Shaping a nanobody against SdhE

The target is SdhE from Gammaproteobacteria, an assembly factor that helps attach FAD to succinate dehydrogenase. The site is mostly helical, mixes hydrophobic and charged side chains, and includes the end of the chain shown. All structures and binding effects described here come from computation rather than measurement.

Target sequence: MSVRSETFRRIQWQCRRGLNEVEVILIPFLEQQFEQLSSEEQQTFEVLLANEDMDLFDWFTRRAVSDEDSVQLLVEKILSCVESKF

Starting nanobody: QVQLQESGGGLVQAGGSLRLSCAASGNIYRIIKTGWYRQAPGKEREFVASILLGVDKKYADSVKGRFTISRDNAKNTVYLQMNSLKPEDTAVYYCAVVGVESPYDYEQNSYWGQGTQVTVSS

Backbone model:
């Protein structure tokens, strides 16, 4: 999105979590990468955000994988952005 | 200004152990990932180990079973326990961190330490 749309603001709100460990991964990804995602990936991100903080934490720490392949592929993309910084 | 300080390097005989520490200081709100890399003379820097969110640990194949990474959240310190050391482990070991400096700006930044020498004699 070239302009901060109502959709972006709604998703931004959903990235605010009760668990800071998840939030510090989600918010930078949203701000830096979300607009470069395909429409399908953006919809998948919204599906991902509908899950509970502990599920997200378990996925981001690789203690669990999502049962939905598209969500798991997006989890790995989110993690690769953190891992690519060095 | 975030600074990383490695410590615990030195000279050890083959089969011995060392414990490296990486302490972060300065304005850091959250550490997301810490990694250890090493570089021997004339070689490229190579990955050794990493820990993500204090939970997800990864190791290079050459160190699996001998090295253990861990994090002490209370001290913002990450450790690399190196057992059964070999002359091939001789290198400068670097700590690297991905973190967020402020609860008001979630920009992820990367930082590198200056390195600590590990020398393993035969």
């Amino acid at each position: 999105m070239s302009v901060r749309s109502e959709t972006f603001r709604r998703i931004q709100w959903q990235c605010r979590r009760g668990l800071n460990e998840v939030e510090v991964i989600l918010i930078p990804f949203l701000e830096q990468q979300f607009e470069q995602l395909s429409s399908e990936e953006q919809q998948t991100f919204e599906v991902l955000l509908a899950n509970e903080d502990m599920d997200l934490f378990d996925w981001f720490t690789r203690r669990a994988v999502s049962d939905e392949d598209s969500v798991q592929l997006l989890v790995e993309k989110i993690l690769s952005c953190v891992e690519s910084k060095f | 200004q975030v600074q990383l300080q490695e410590s615990g390097g030195g000279l050890v005989q083959a089969g011995g152990s060392l414990r490296l520490s990486c302490a972060a200081s300065g304005n850091i709100y959250r550490i997301i990932k810490t990694g250890w890399y090493r570089q021997a003379p004339g070689k490229e820097r190579e990955f050794v180990a990493s820990i993500l969110l204090g939970v997800d640990k990864k190791y290079a194949d050459s160190v699996k079973g001998r090295f253990t990474i861990s994090r002490d959240n209370a001290k913002n310190t990450v450790y690399l326990q190196m057992n059964s050391l070999k002359p091939e482990d001789t290198a400068v070991y670097y700590c690297a961190v991905v973190g967020v400096e402020s609860p008001y700006d979630y920009e992820q930044n990367s930082y590198w330490g200056q390195g600590t020498q590990v020398t393993v004699s035969s």

Numbering runs sequentially along each chain. Initially, the binder's CDR1 loop lies by target Asn20 and Val24, CDR2 by target Phe57, Thr61 and Arg62, and CDR3 between target Glu23 and Phe86. Each candidate is built from and compared with the parent sequence, the best design so far.

What does p.Thr34Ser do in CDR1?

Prediction: It is tolerated, with no real change. Both side chains only graze target Phe86, so the lost methyl group probably contributes little. The parent sequence stays.

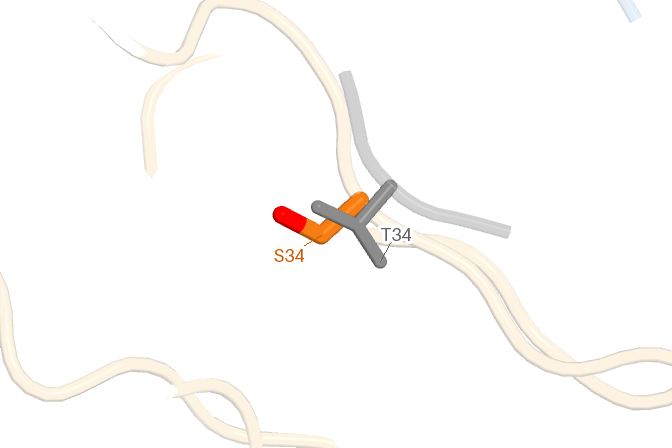
The p.Thr34Ser substitution, old side chain gray and new orange, with no target residues (blue elsewhere) near enough to draw. These views use one predicted model apiece and draw its polar contacts as dashes; only those that persist from model to model count as bonds in the text.

How does CDR2 respond to p.Asp56Gly?

Prediction: The candidate is inferior by the score and is dropped. Binder Asp56 rests against target Thr61 and Arg62, forming a salt bridge with the arginine. Glycine merely brushes Thr61, so lost packing, lost charge pairing or added flexibility could be responsible.

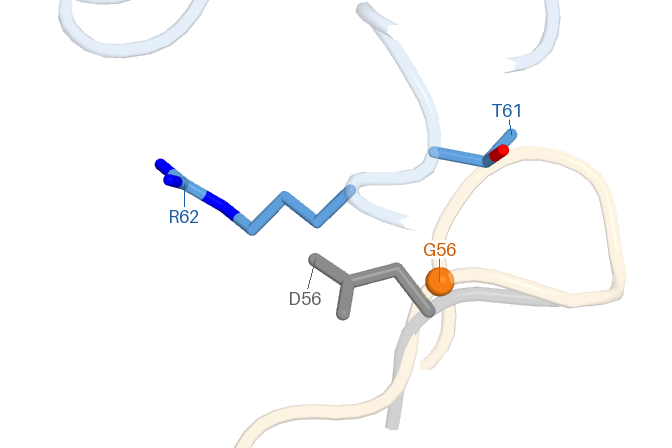
The p.Asp56Gly substitution with target Thr61 and Arg62.

What follows from p.Tyr29Arg in CDR1?

Prediction: The result is level with the parent sequence, which stays. Arginine has no stable partner, whereas tyrosine hydrogen-bonds to target Asn20. Binder Arg30 takes over that bond and pairs with target Glu21, while binder Lys33 gains a hydrogen bond to the target backbone and Ser110 loses one. These shifts may cancel.

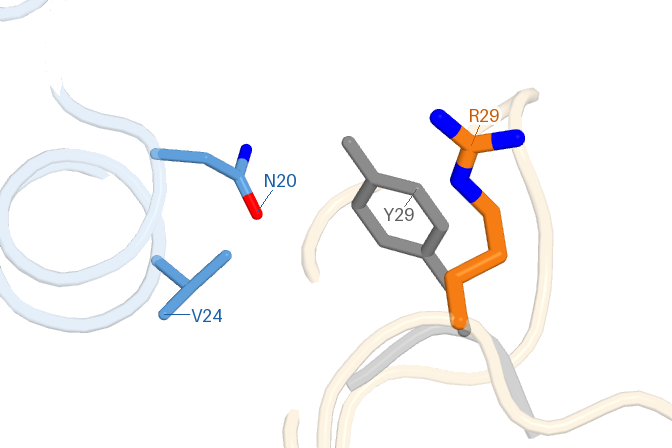
The p.Tyr29Arg substitution with target Asn20 and Val24.

Does moving a branch point with p.Leu52Ile matter in CDR2?

Prediction: It is damaging, and leucine stays. Binder Leu52 lightly touches target Phe60, Thr61, Arg62, Leu79 and Val82, while isoleucine settles against target Glu83. Binder Ile32 and Lys33 even gain contacts, so the contacts do not explain the decline.

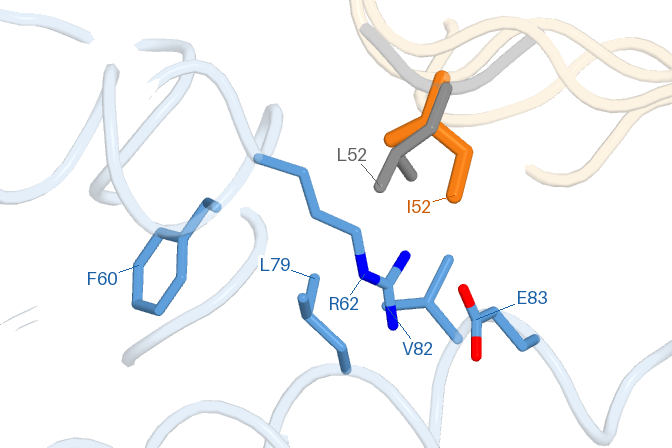
The p.Leu52Ile substitution with target Phe60, Arg62, Leu79, Val82 and Glu83.

What about p.Asp56Tyr in CDR2 with p.Ser110Tyr in CDR3?

Prediction: The pair is tolerated but not adopted. Binder Tyr56 still lies against target Thr61 and Arg62, without the salt bridge. Binder Tyr110 gives up a hydrogen bond to the target Lys85 backbone but reaches Phe86. Binder Lys33 shifts from target Phe86 to the Val82 backbone, and binder Lys58 leaves its charged neighbours. Compared with glycine, this hints that packing matters at position 56, though the second substitution could be compensating.

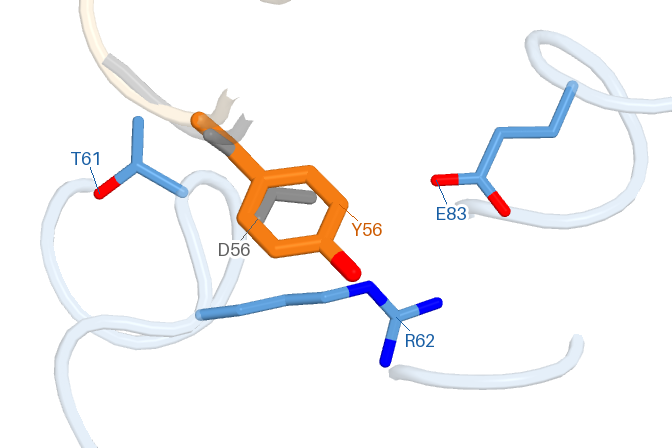
The p.Asp56Tyr substitution with target Thr61, Arg62 and Glu83.

How do p.Val98Ala and p.Tyr106Leu fare together in CDR3?

Prediction: They are severely damaging and are discarded. In the parent sequence, Val98 meets target Lys85 and Phe86, while Tyr106 hydrogen-bonds to target Glu23 and covers Val24, Ile27 and Pro28. The candidate cannot be placed reliably. Shrinking both side chains may remove too much support, but neither can be blamed alone.

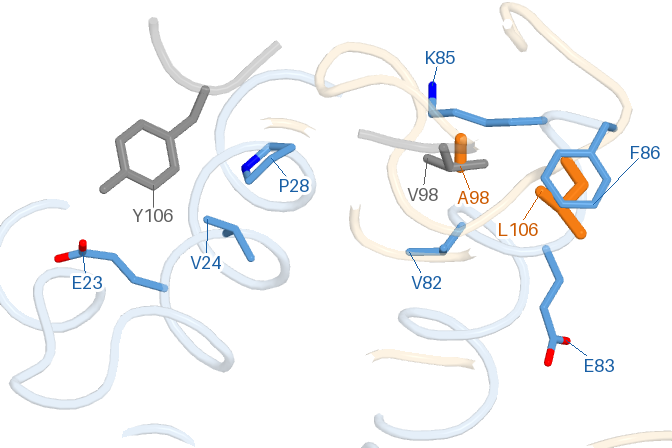
The p.Val98Ala and p.Tyr106Leu substitutions laid onto the earlier pose, with target Glu23, Val24, Pro28, Val82, Glu83, Lys85 and Phe86.

What happens when CDR3 carries p.Val97Ala and p.Tyr106Arg?

Prediction: By the score, little changes, and the parent sequence stays. Binder position 97 only skims target Phe86 either way. Binder Arg106 abandons the tyrosine's contacts for a salt bridge with target Glu31, which may compensate. Meanwhile, binder Tyr29 gains target Val24, and binder Ser110 releases target Lys85.

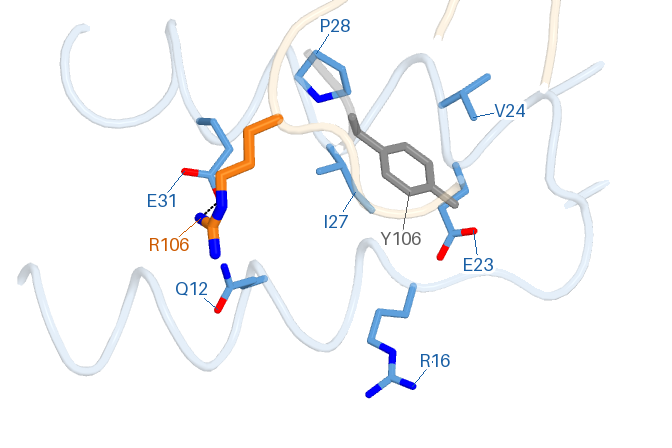
The p.Tyr106Arg substitution with target residues including Glu23, Val24, Ile27, Pro28 and Glu31.

What is the effect of p.Arg30Ser in CDR1?

Prediction: This candidate is superior by the score and becomes the parent sequence. Binder Arg30 lies against target Asn20 and Val24. Serine keeps only Val24, but binder Tyr29 now nestles against both. The shorter side chain plausibly leaves room for the neighbouring ring to cover this patch.

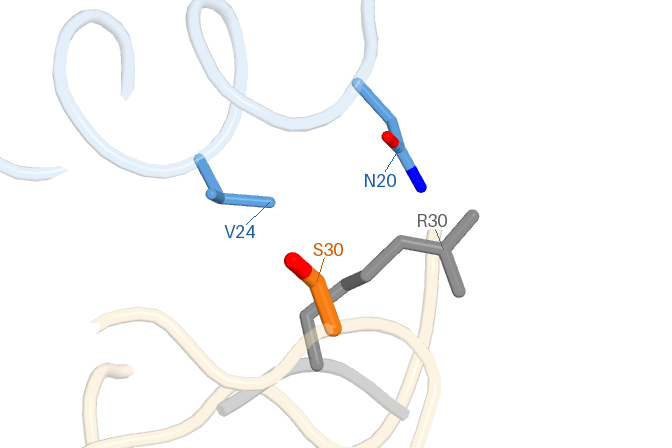
The p.Arg30Ser substitution with target Asn20 and Val24.

How does p.Thr34Ser behave in this altered CDR1?

Prediction: It is again tolerated without benefit and is not kept. Contact with target Phe86 remains marginal for either residue.

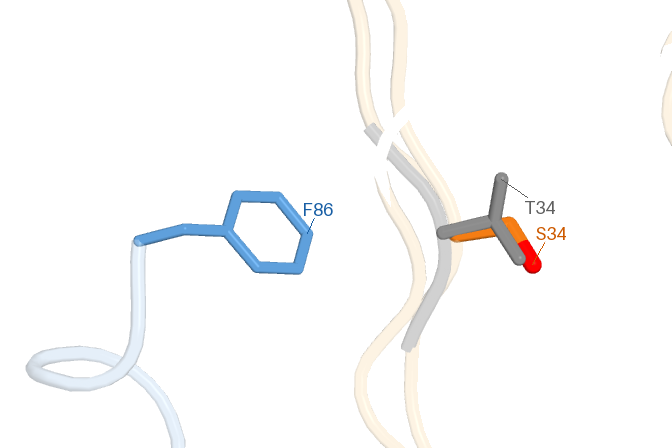
The p.Thr34Ser substitution with target Phe86.

What comes of combining p.Thr34Arg in CDR1 with p.Asp56Glu in CDR2?

Prediction: The combination is damaging and is set aside. Binder Arg34 hardly reaches target Phe86. Binder Glu56, like aspartate, touches target Thr61, pairs with Arg62 and sits near the like-charged Glu83. These unchanged contacts reveal neither the cause nor which substitution is responsible.

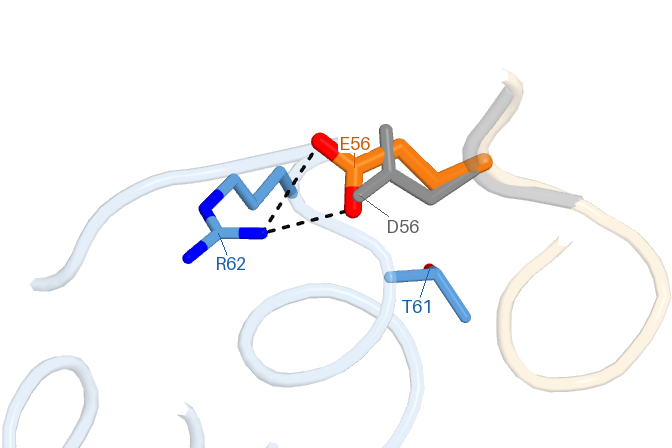
The p.Asp56Glu substitution with target Thr61 and Arg62.

How does CDR3 take p.Val100Leu?

Prediction: Leucine is inferior by the score, so valine stays. Both touch target Val24, but binder Ile32 loses target Ile25, binder Leu53 loses target Phe57, and binder Tyr106 trades its hydrogen bond to target Glu23 for contact with Glu31. The extra bulk may nudge the wider interface out of register.

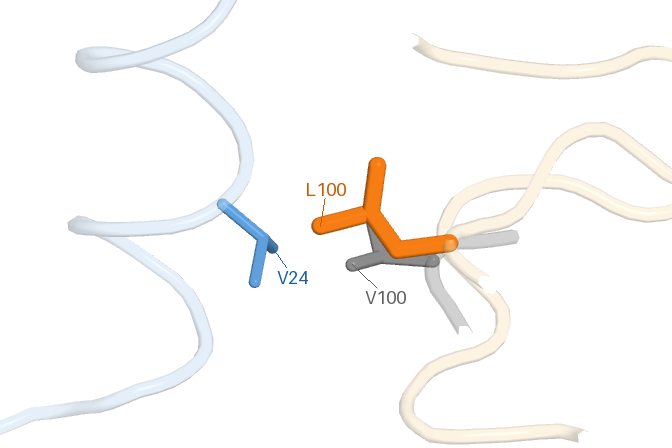
The p.Val100Leu substitution with target Val24.

What if p.Leu52Ser in CDR2 accompanies p.Tyr106Phe in CDR3?

Prediction: The candidate is far inferior by the score and is dropped. No dependable binding arrangement emerges. Phenylalanine lacks the hydroxyl of binder Tyr106, which in this parent sequence hydrogen-bonds to target Arg16 and Glu23. Serine removes hydrophobic bulk near target Phe60, Leu79 and Val82. Either loss, or both, could matter.

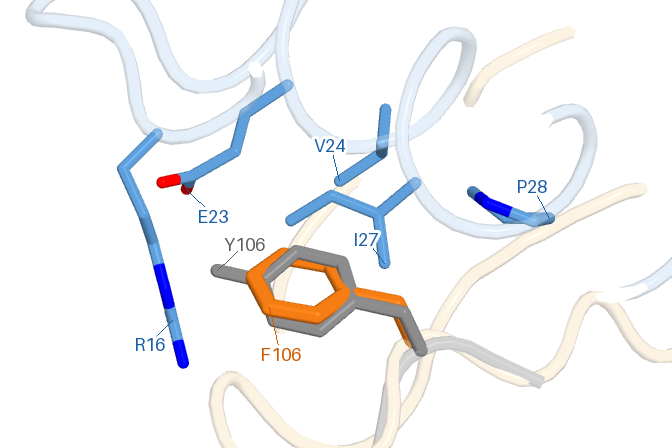
The p.Tyr106Phe substitution with target Arg16, Glu23, Val24, Ile27 and Pro28.

Where does p.Leu53Ala in CDR2 lead?

Prediction: It is severely damaging on its own, and leucine stays. Binder Leu53 fits against target Glu21, Ile25, Phe57 and Thr61, whereas the alanine candidate has no trustworthy placement. A methyl group is probably too short to fill this largely hydrophobic patch.

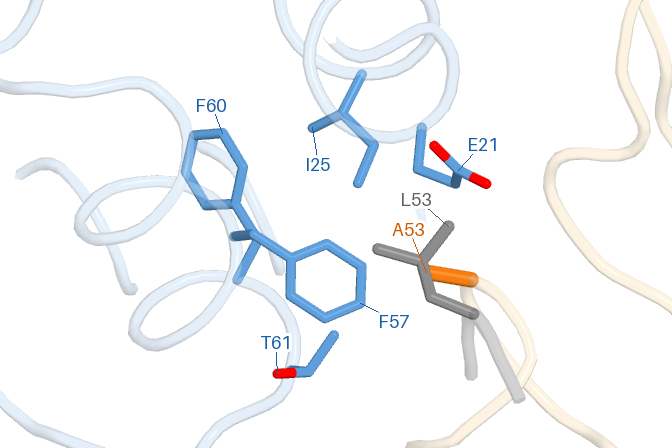
The p.Leu53Ala substitution with target Glu21, Ile25, Phe57, Phe60 and Thr61.

What does adding a side chain through p.Gly35Ile do in CDR1?

Prediction: It is tolerated, leaving the parent sequence in place. Isoleucine presses against target Phe86, which glycine scarcely reaches, and binder Ser110 joins it. However, binder Lys33 and Tyr37 lose their hold on that residue, so one set of contacts seems simply to replace another.

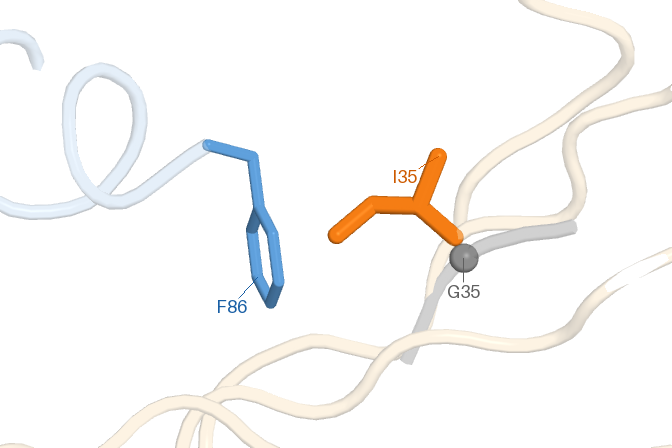
The p.Gly35Ile substitution with target Phe86.

How do p.Lys58Tyr in CDR2 and p.Ser110Ala in CDR3 work together?

Prediction: The pair is inferior by the score and is not kept. Binder Tyr58 replaces a like-charge encounter with target Arg62 by a hydrogen bond, but forfeits the salt bridge to target Glu83. Binder Ala110 loses the hydrogen bond to the target Lys85 backbone. The losses may outweigh the gain, though their shares are unknown.

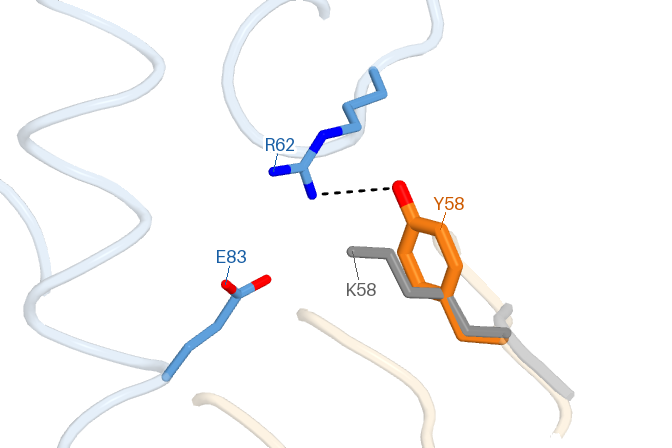
The p.Lys58Tyr substitution with target Arg62 and Glu83.

What results from p.Lys33Ile in CDR1 with p.Lys57Thr in CDR2?

Prediction: The pair is strongly advantageous, and both are carried forward. Binder Ile33 keeps lysine's contact with target Phe86 and adds Glu83. Binder Phe47 and Ser50 also close around target Phe86, and binder Ile32 reaches target Val82. A branched hydrophobic residue may suit the aromatic ring better than lysine does. Binder position 57 has no lasting target contact before or after, but neither substitution is tested alone, so the credit belongs to the pair.

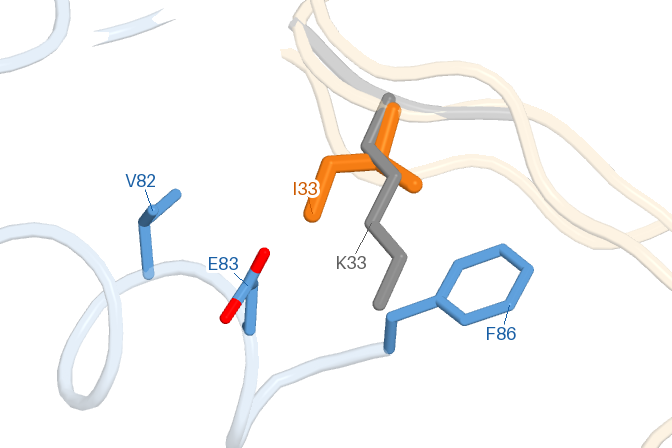
The p.Lys33Ile substitution with target Val82, Glu83 and Phe86.

The best design overall carries p.Arg30Ser, p.Lys33Ile and p.Lys57Thr. It is far superior to the start by the score, and its interface is modelled with confidence.

Final sequence: QVQLQESGGGLVQAGGSLRLSCAASGNIYSIIITGWYRQAPGKEREFVASILLGVDTKYADSVKGRFTISRDNAKNTVYLQMNSLKPEDTAVYYCAVVGVESPYDYEQNSYWGQGTQVTVSS

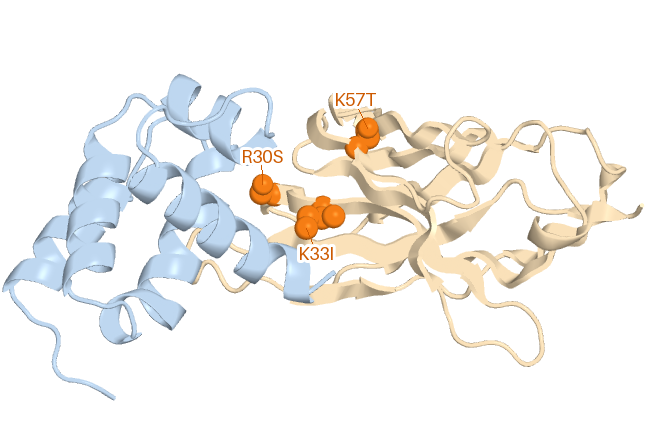
The final complex, target pale blue and binder pale orange, with side chains that differ from the start as orange spheres.

The predictions favor a binder that covers the target's hydrophobic patches with closely fitting side chains. Binder Leu53 against target Ile25 and Phe57 has the clearest support, and neighbouring position 52 prefers leucine to isoleucine. Target Phe86 is best served by a mostly nonpolar enclosure of binder Ile33, Tyr37, Phe47, Ser50, Ala96 and Val98, obtained with Thr57 also present. Around target Val24, the favored binder arrangement is a small Ser30 beside Tyr29, with Ile32 and a compact Val100.

Among the polar contacts, the predictions favor a side chain at binder position 56 that reaches target Thr61 and Arg62, and retaining binder Lys58 and Ser110 for target Glu83 and Lys85. Binder Tyr106 supplies both packing and hydrogen bonding, although arginine is tolerated alongside Ala97. The computed results argue against alanine at binder position 53, glycine at 56 and leucine at 100, and against the pairs Ala98 with Leu106, Ser52 with Phe106, Arg34 with Glu56, and Tyr58 with Ala110.